Mutating a minibinder against a DUF4351 protein

The target is a DUF4351 domain-containing protein from Eisenbergiella, possibly just one domain of it.

Target sequence: MSIFEYNEEEEMRKLREGEREIWEKRGKAKGKAEDLLLILEFRWTVPGWLKERIFQEADALQLESWMKAAMSAGTMKDFLEKTGLSET

Starting binder sequence: NSKKLTEEEKKKFKAKAKALFRILKEIKEIYLAEIEAEDDDDDDDDDDKKKKAKKKIKSILRKMAEIMVKAFKEEGGVDEEELDKGFKAVLN

In silico complex, binder last:
């Protein structure tokens, strides 16, 4: 039974790497959310619930997907259909 | 009796145009990276598919850039020469 394989130094290093990764993801997501809003607001009126949802999104890849939808959509309705976003 | 843009509004439109063209270039890079990653698989290594995908992305980018140029020309807040530079930079 190997109950002493725990390494405190390695666990602390893993925790610091995890924290750094979280902060990097938040920074990337915030930047992409601002860019997405700029695209949307240039073409359409953006409802408040959508602005809130966009800034709550922490996944930069999800925001990139929404940015691509914003580029391809012809209307705000088309954008919402492509992304599956709704107020509820 | 429409009012002309204030100097502050003109500055905002100019800054917005530059930001949007920068964002279009970043989106271009995202699309191109996705094409390169997907086409390296062993399914269909077809230069024709990659070329068609790149054409589709350029068409999307050109449509957006044209919409932006028309909107900014109608607002009168951004110089036509500056718009042409931004448009060409996106399509390069």
């Amino acid at each position: 039974m190997s109950i002493f394989e725990y390494n405190e130094e390695e666990e602390m290093r893993k925790l610091r790497e995890g924290e750094r990764e979280i902060w990097e993801k938040r920074g990337k997501a915030k930047g992409k959310a601002e860019d997405l809003l700029l695209i949307l607001e240039f073409r359409w009126t953006v409802p408040g619930w959508l602005k809130e949802r966009i800034f709550q999104e922490a996944d930069a890849l999800q925001l990139e997907s929404w940015m691509k939808a914003a580029m391809s959509a012809g209307t705000m309705k088309d954008f919402l259909e492509k992304t599956g976003l709704s107020e509820t | 009796n429409s009012k002309k843009l204030t100097e502050e509004e003109k500055k905002k439109f100019k800054a917005k145009a530059k930001a949007l063209f920068r964002i279009l270039k970043e989106i271009k890079e995202i699309y191109l990276a996705e094409i390169e990653a997907e086409d390296d698989d062993d399914d269909d290594d077809d230069d024709d598919k990659k070329k068609k995908a790149k054409k589709k992305i350029k068409s999307i980018l050109r449509k957006m850039a044209e919409i932006m140029v028309k909107a900014f020309k109608e607002e009168g807040g951004v110089d036509e020469e500056e718009l042409d530079k931004g448009f060409k930079a996106v399509l390069n």

Every structure here is modeled, and every binding outcome is a prediction drawn from those models rather than a measurement.

The first design carries Y31H and E34Q in the binder's helix 1. Against the starting binder, our initial reference, it likely loses on predicted binding. Y31 lies against target K68, and E34 forms a salt bridge with the same lysine. The variant cannot be placed reliably on the target. Glutamine's lack of charge is a plausible cause, though the smaller histidine ring could also matter.

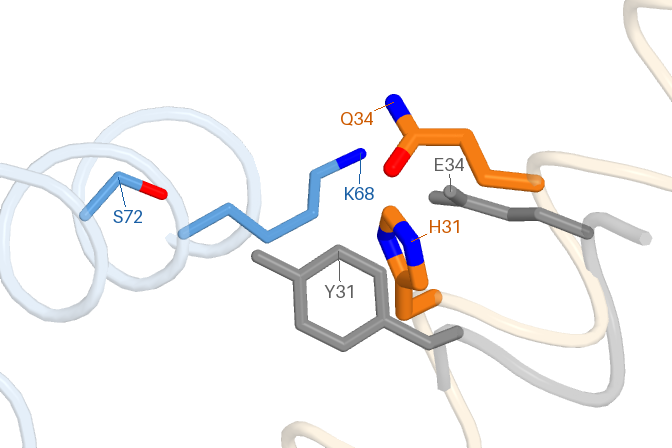
Y31H and E34Q are overlaid on the reference pose near target K68 and S72, with old side chains gray, new ones orange and target residues blue. Dashes in these pictures mark polar contacts in a single prediction; the text follows the consensus of the predictions, so the two can differ.

Pairing E34F with M68L in helix 2 is expected to impair binding. Phenylalanine cannot replace the salt bridge from E34 to target K68, and leucine puts a branch where the flexible M68 meets target F42. The new pose is uncertain, so the cost cannot be traced to either mutation.

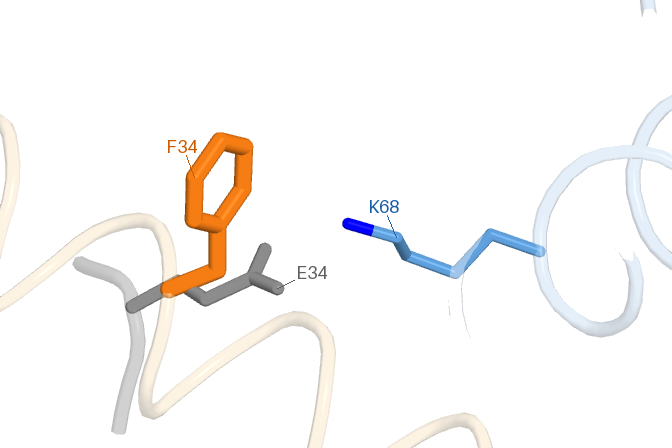
E34F is overlaid on the reference pose beside target K68.

The I23L and I67V variant is predicted to lose affinity. I23 in helix 1 nestles among target D35, L38 and I39, while I67 in helix 2 only grazes target F42. Both mutations preserve hydrophobicity, yet no dependable pose emerges, which suggests that side-chain shape matters too.

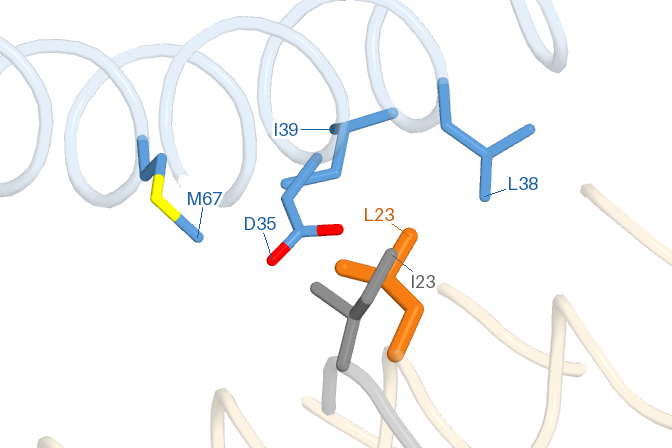
I23L is shown with target D35, L38, I39 and M67.

Against the reference, E26A with M64I likely loses on modeled binding. Alanine removes a helix 1 negative charge close to target D35, which might seem helpful. Isoleucine, however, shortens and branches a helix 2 side chain that rests on target R43 and M71. Without a trustworthy pose, the two effects cannot be untangled.

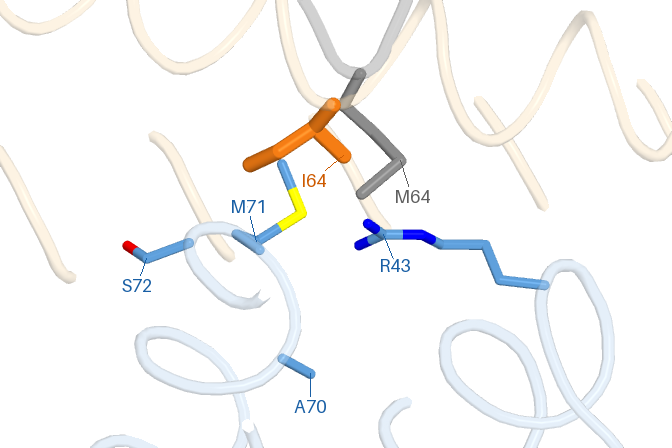
M64I is overlaid on the reference pose near target R43, A70, M71 and S72.

L61I is predicted to make no difference to binding. Leucine and isoleucine both just brush target M71 from helix 2, so there appears to be little to gain or lose. The reference keeps L61.

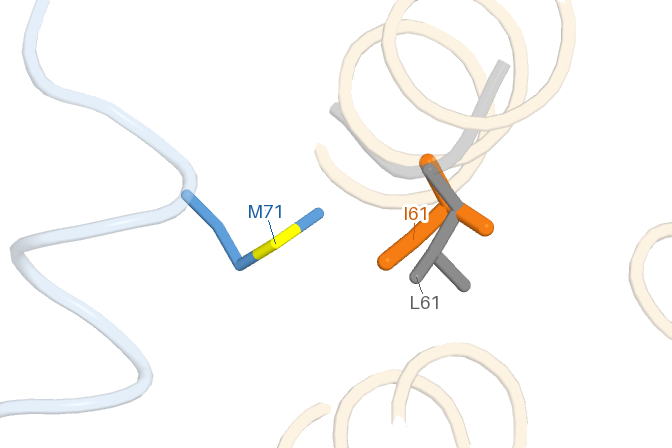
L61I is shown beside target M71.

The I30Y and I67F variant is expected to lose affinity. I30 in helix 1 sits against target E64, and I67 lies at the fringe of target F42. Aromatic rings may be too bulky at one or both sites, but the pose is too uncertain to confirm crowding.

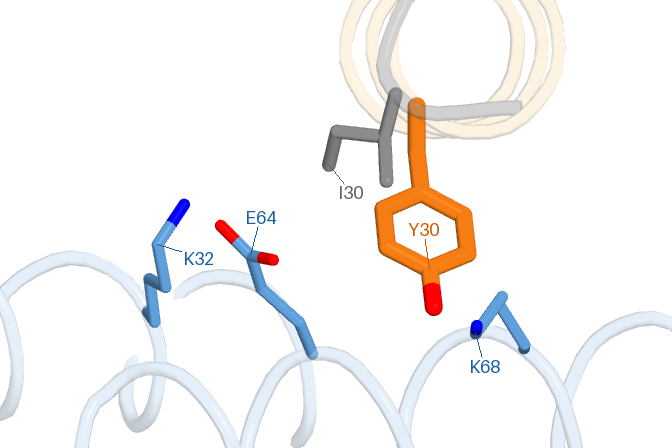
I30Y is overlaid on the reference pose near target K32, E64 and K68.

Against the reference, I27V with I67E is predicted to win on binding by a wide margin. In helix 1, V27 keeps isoleucine's contacts with target M67 and M71, while E67 still only skims target F42. Elsewhere, binder Y31 gains a hydrogen bond to the backbone of target K68, I60 reaches target S72, and M64 meets target F42 as binder F72 leaves it. The smaller valine may let the helices settle differently, though neither mutation is tested alone. This design becomes the reference.

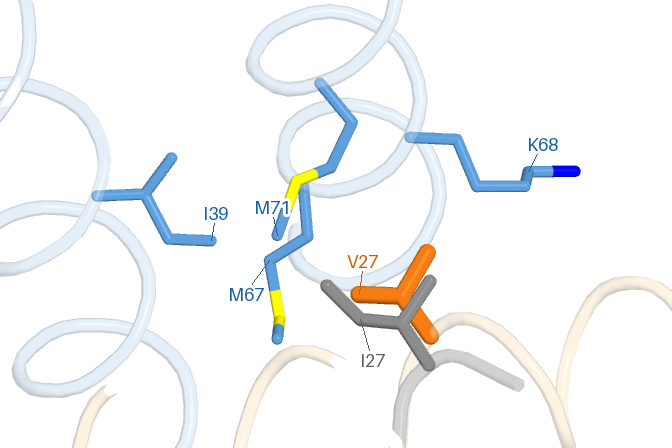
I27V is shown with target I39, M67, K68 and M71.

M64P is expected to leave binding about the same. Methionine touches target F42, R43 and M71, whereas proline retains only M71. In exchange, binder L61 closes against target M71 and E67 forms a salt bridge with target R43. Proline often bends or strains a helix, and here the gains and losses seem to cancel. The reference keeps M64.

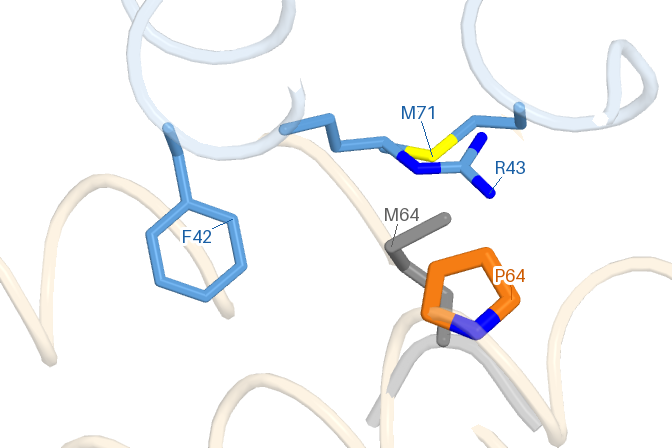
M64P is shown with target F42, R43 and M71.

The E26M and I30A variant suffers a large predicted loss of affinity. In the current reference, E26 forms a salt bridge with target K32 despite lying near the acidic target residues D35 and E64. I30 leans on target E64 and K68. Removing both the charge pair and much of that packing may explain why the variant has no reliable pose.

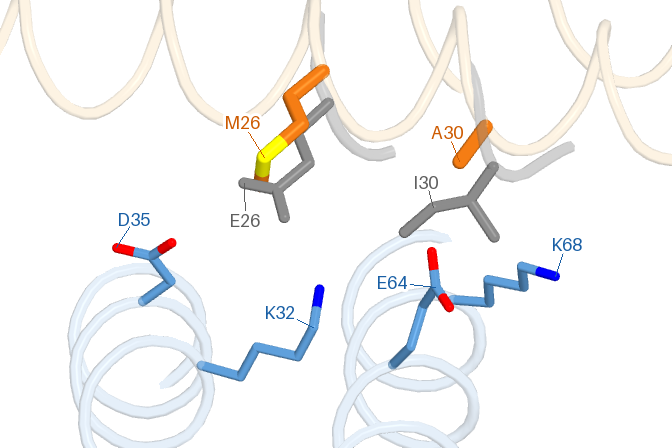
E26M and I30A are shown with target K32, D35, E64 and K68.

Against the reference, Y31M with M68I likely wins on modeled binding. M31 stays against target K68 but gives up tyrosine's backbone hydrogen bond, and I68 takes over methionine's contact with target F42. Binder I30 also loses touch with target K68. These contacts do not explain the gain. Both mutations are carried into the new reference.

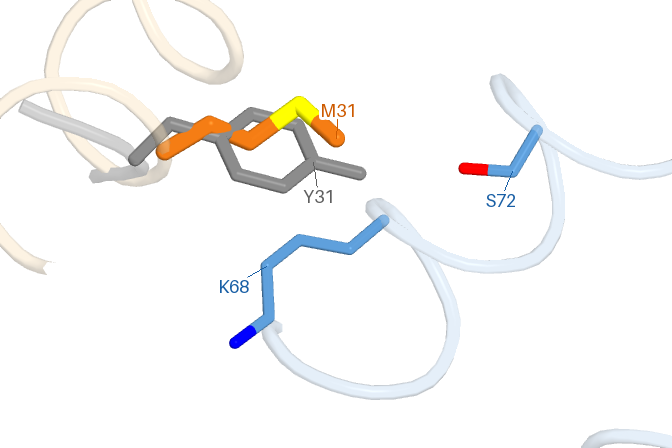
Y31M is shown with target K68 and S72.

M64P, made on this new background, is predicted to improve binding. Proline again gives up target F42, but now holds target R43 as well as M71. Binder L61 again meets target M71 and E67 pairs with target R43, while binder K16 leaves target L38. Retaining the arginine contact may tip the balance, a reminder that a mutation's value depends on its neighbors. P64 joins the reference.

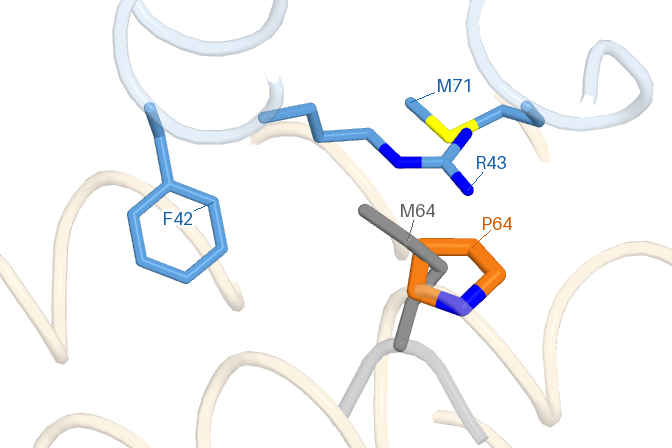
M64P is shown among target F42, R43 and M71.

The L24F and E26D variant is predicted to lose a great deal of affinity. In helix 1, F24 contacts target M71 just as leucine does. The shorter D26 loses the salt bridge to target K32 yet stays near target D35, keeping the repulsion without the attraction. Binder L20 and E67 lose their packing against target I39 and F42, respectively, and new contacts from K16 to target L38 and I30 to target K68 apparently do not compensate.

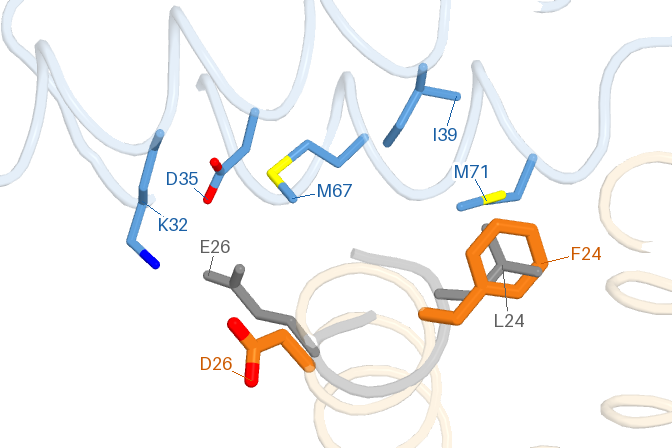
E26D and L24F are shown with target K32, D35, I39, M67 and M71.

Against the reference, I23V likely ties on computed binding. Valine keeps target D35 and trades target L38 for I39. Binder L24 also reaches target I39, and E26 meets target M67. The neighbors seem to make up for the smaller side chain, and the reference keeps I23.

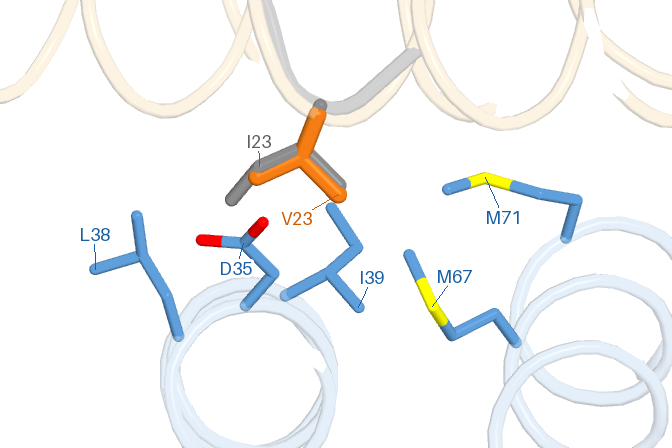
I23V is shown with target D35, L38, I39, M67 and M71.

I23R with I68K is predicted to impair binding. The binder adopts a different pose, in which position 23 leaves target D35 and L38 for F42 and hydrogen-bonds to the backbone of target E41. The new lysine stays against target F42 and hydrogen-bonds to its backbone. Long, charged side chains appear to be poor substitutes for isoleucine on this largely nonpolar patch, even when they find polar partners.

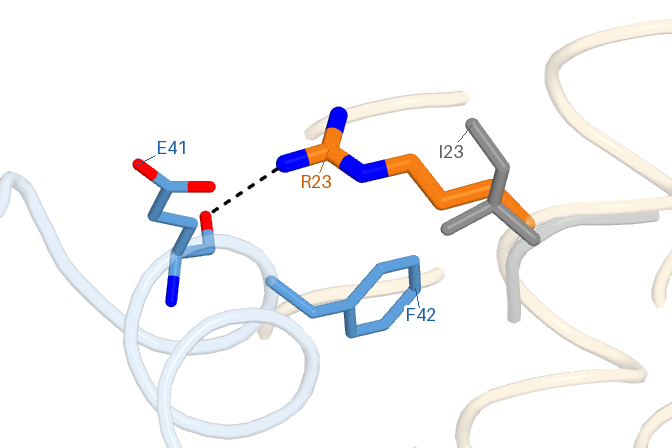
I23R is shown with target E41 and F42, with the old binder overlaid on the new pose.

The E26D and P64G variant is expected to lose affinity. Aspartate again misses target K32 while remaining close to target D35. Glycine loses proline's contact with target R43 and scarcely reaches target M71. Binder L61 also slips off that methionine, although K16 regains target L38. Either the lost salt bridge or the thinner packing could be responsible.

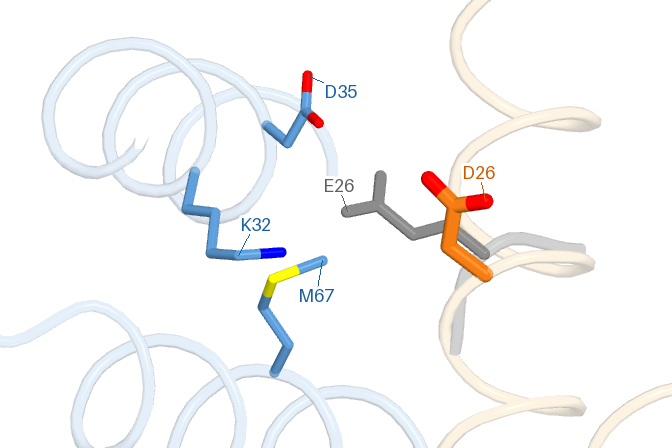
E26D is shown with target K32, D35 and M67.

Against the reference, D45G likely ties on modeled binding. This helix 2 position makes no lasting contact with the target as either residue, so its charge and flexibility seem to matter little to the interface. The mutation is not kept.

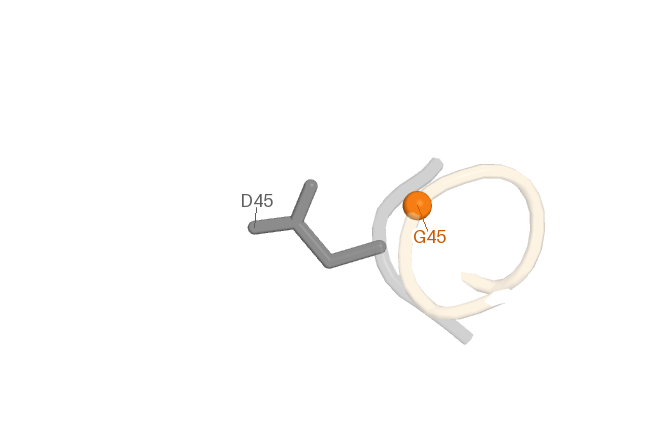
D45G is shown with no target residue close enough to draw.

D40E is expected to make no difference to binding. It lengthens an acidic side chain in a binder loop, and neither version engages the target consistently. The reference is unchanged.

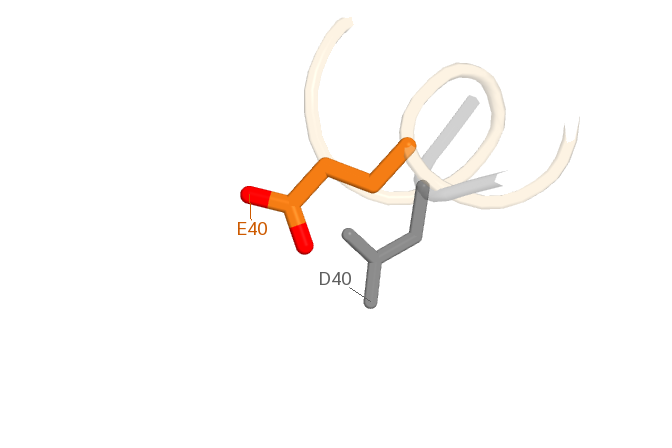
D40E is shown without any nearby target residue.

The E80D variant is predicted to keep its affinity. The mutation preserves the charge at a helix 3 position that has no stable target contact before or after. The reference retains E80.

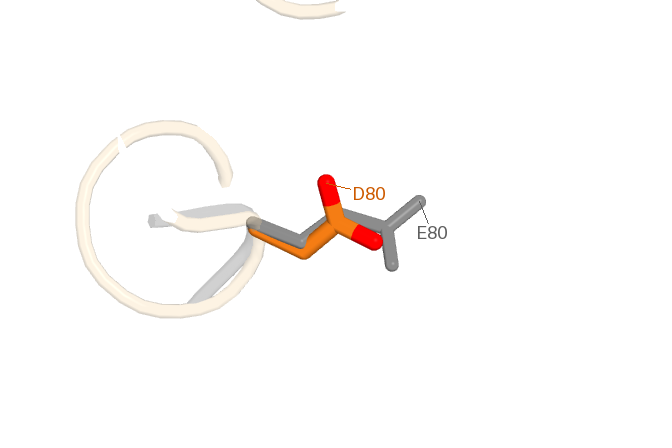
E80D is shown with no target residue in range.

Against the reference, I68F likely loses on predicted binding. Phenylalanine keeps target F42 and adds target M71, while binder F72 and I30 regain target F42 and K68, respectively. However, L20 loses target I39, I60 loses target M71, P64 loses target R43, and E26 approaches the like-charged target E64. The large ring seems to make its own contacts at its neighbors' expense, and it is not kept.

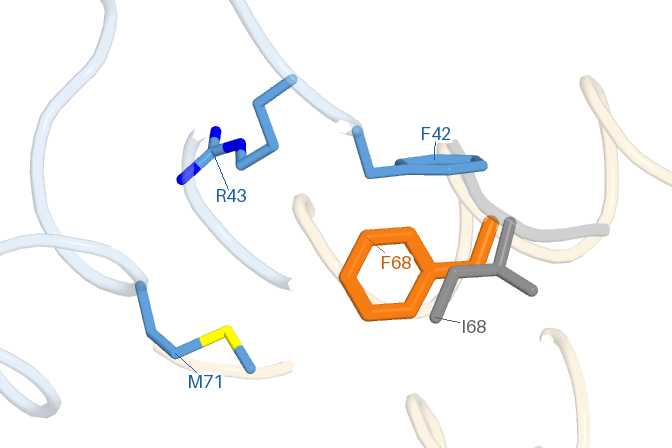
I68F is shown with target F42, R43 and M71.

The best design overall carries I27V, Y31M, M64P, I67E and M68I. Its interface is modeled with confidence, and it is predicted to bind far better than the starting binder.

Final binder sequence: NSKKLTEEEKKKFKAKAKALFRILKEVKEIMLAEIEAEDDDDDDDDDDKKKKAKKKIKSILRKPAEEIVKAFKEEGGVDEEELDKGFKAVLN

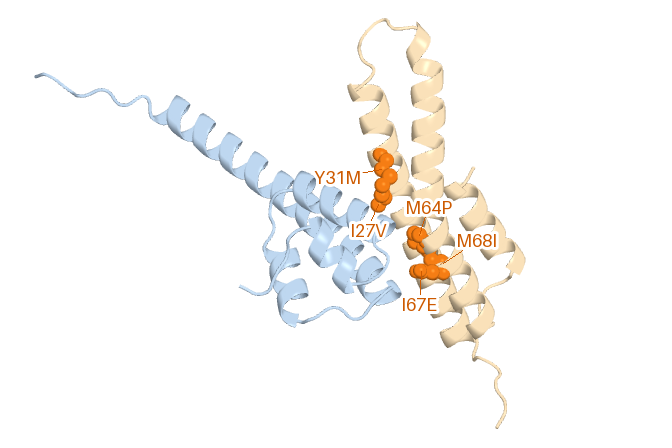
The whole final complex is shown with the target pale blue, the binder pale orange and the side chains that differ from the start as orange spheres.

The predictions favor a binder that covers target L38, I39, F42, M67 and M71 with modestly sized nonpolar side chains. Helix 1 supplies L20, I23, L24 and V27, and helix 2 supplies I60, L61, P64, I68 and A71. Valine serves about as well as isoleucine at position 23, and isoleucine is preferred to phenylalanine at 68. Proline at 64 is favored once M31 and I68 are present. Nearby, binder I30 and M31 lie against target E64 and K68, respectively.

Around this core, the models favor complementary charges: binder R22 with target D35, E26 with target K32, E34 with target K68, and E67 with target R43. Glutamate's reach appears useful at position 26 despite the neighboring acid. Every design that replaces E26, I30 or E34 is predicted to bind worse, although each also carries a second mutation. With the same caveat, the predictions discourage aromatic rings at binder positions 24, 30 and 67, positive charges at 23 and 68, and glycine at 64. The mutations away from the interface, at 40, 45 and 80, offer no predicted gain.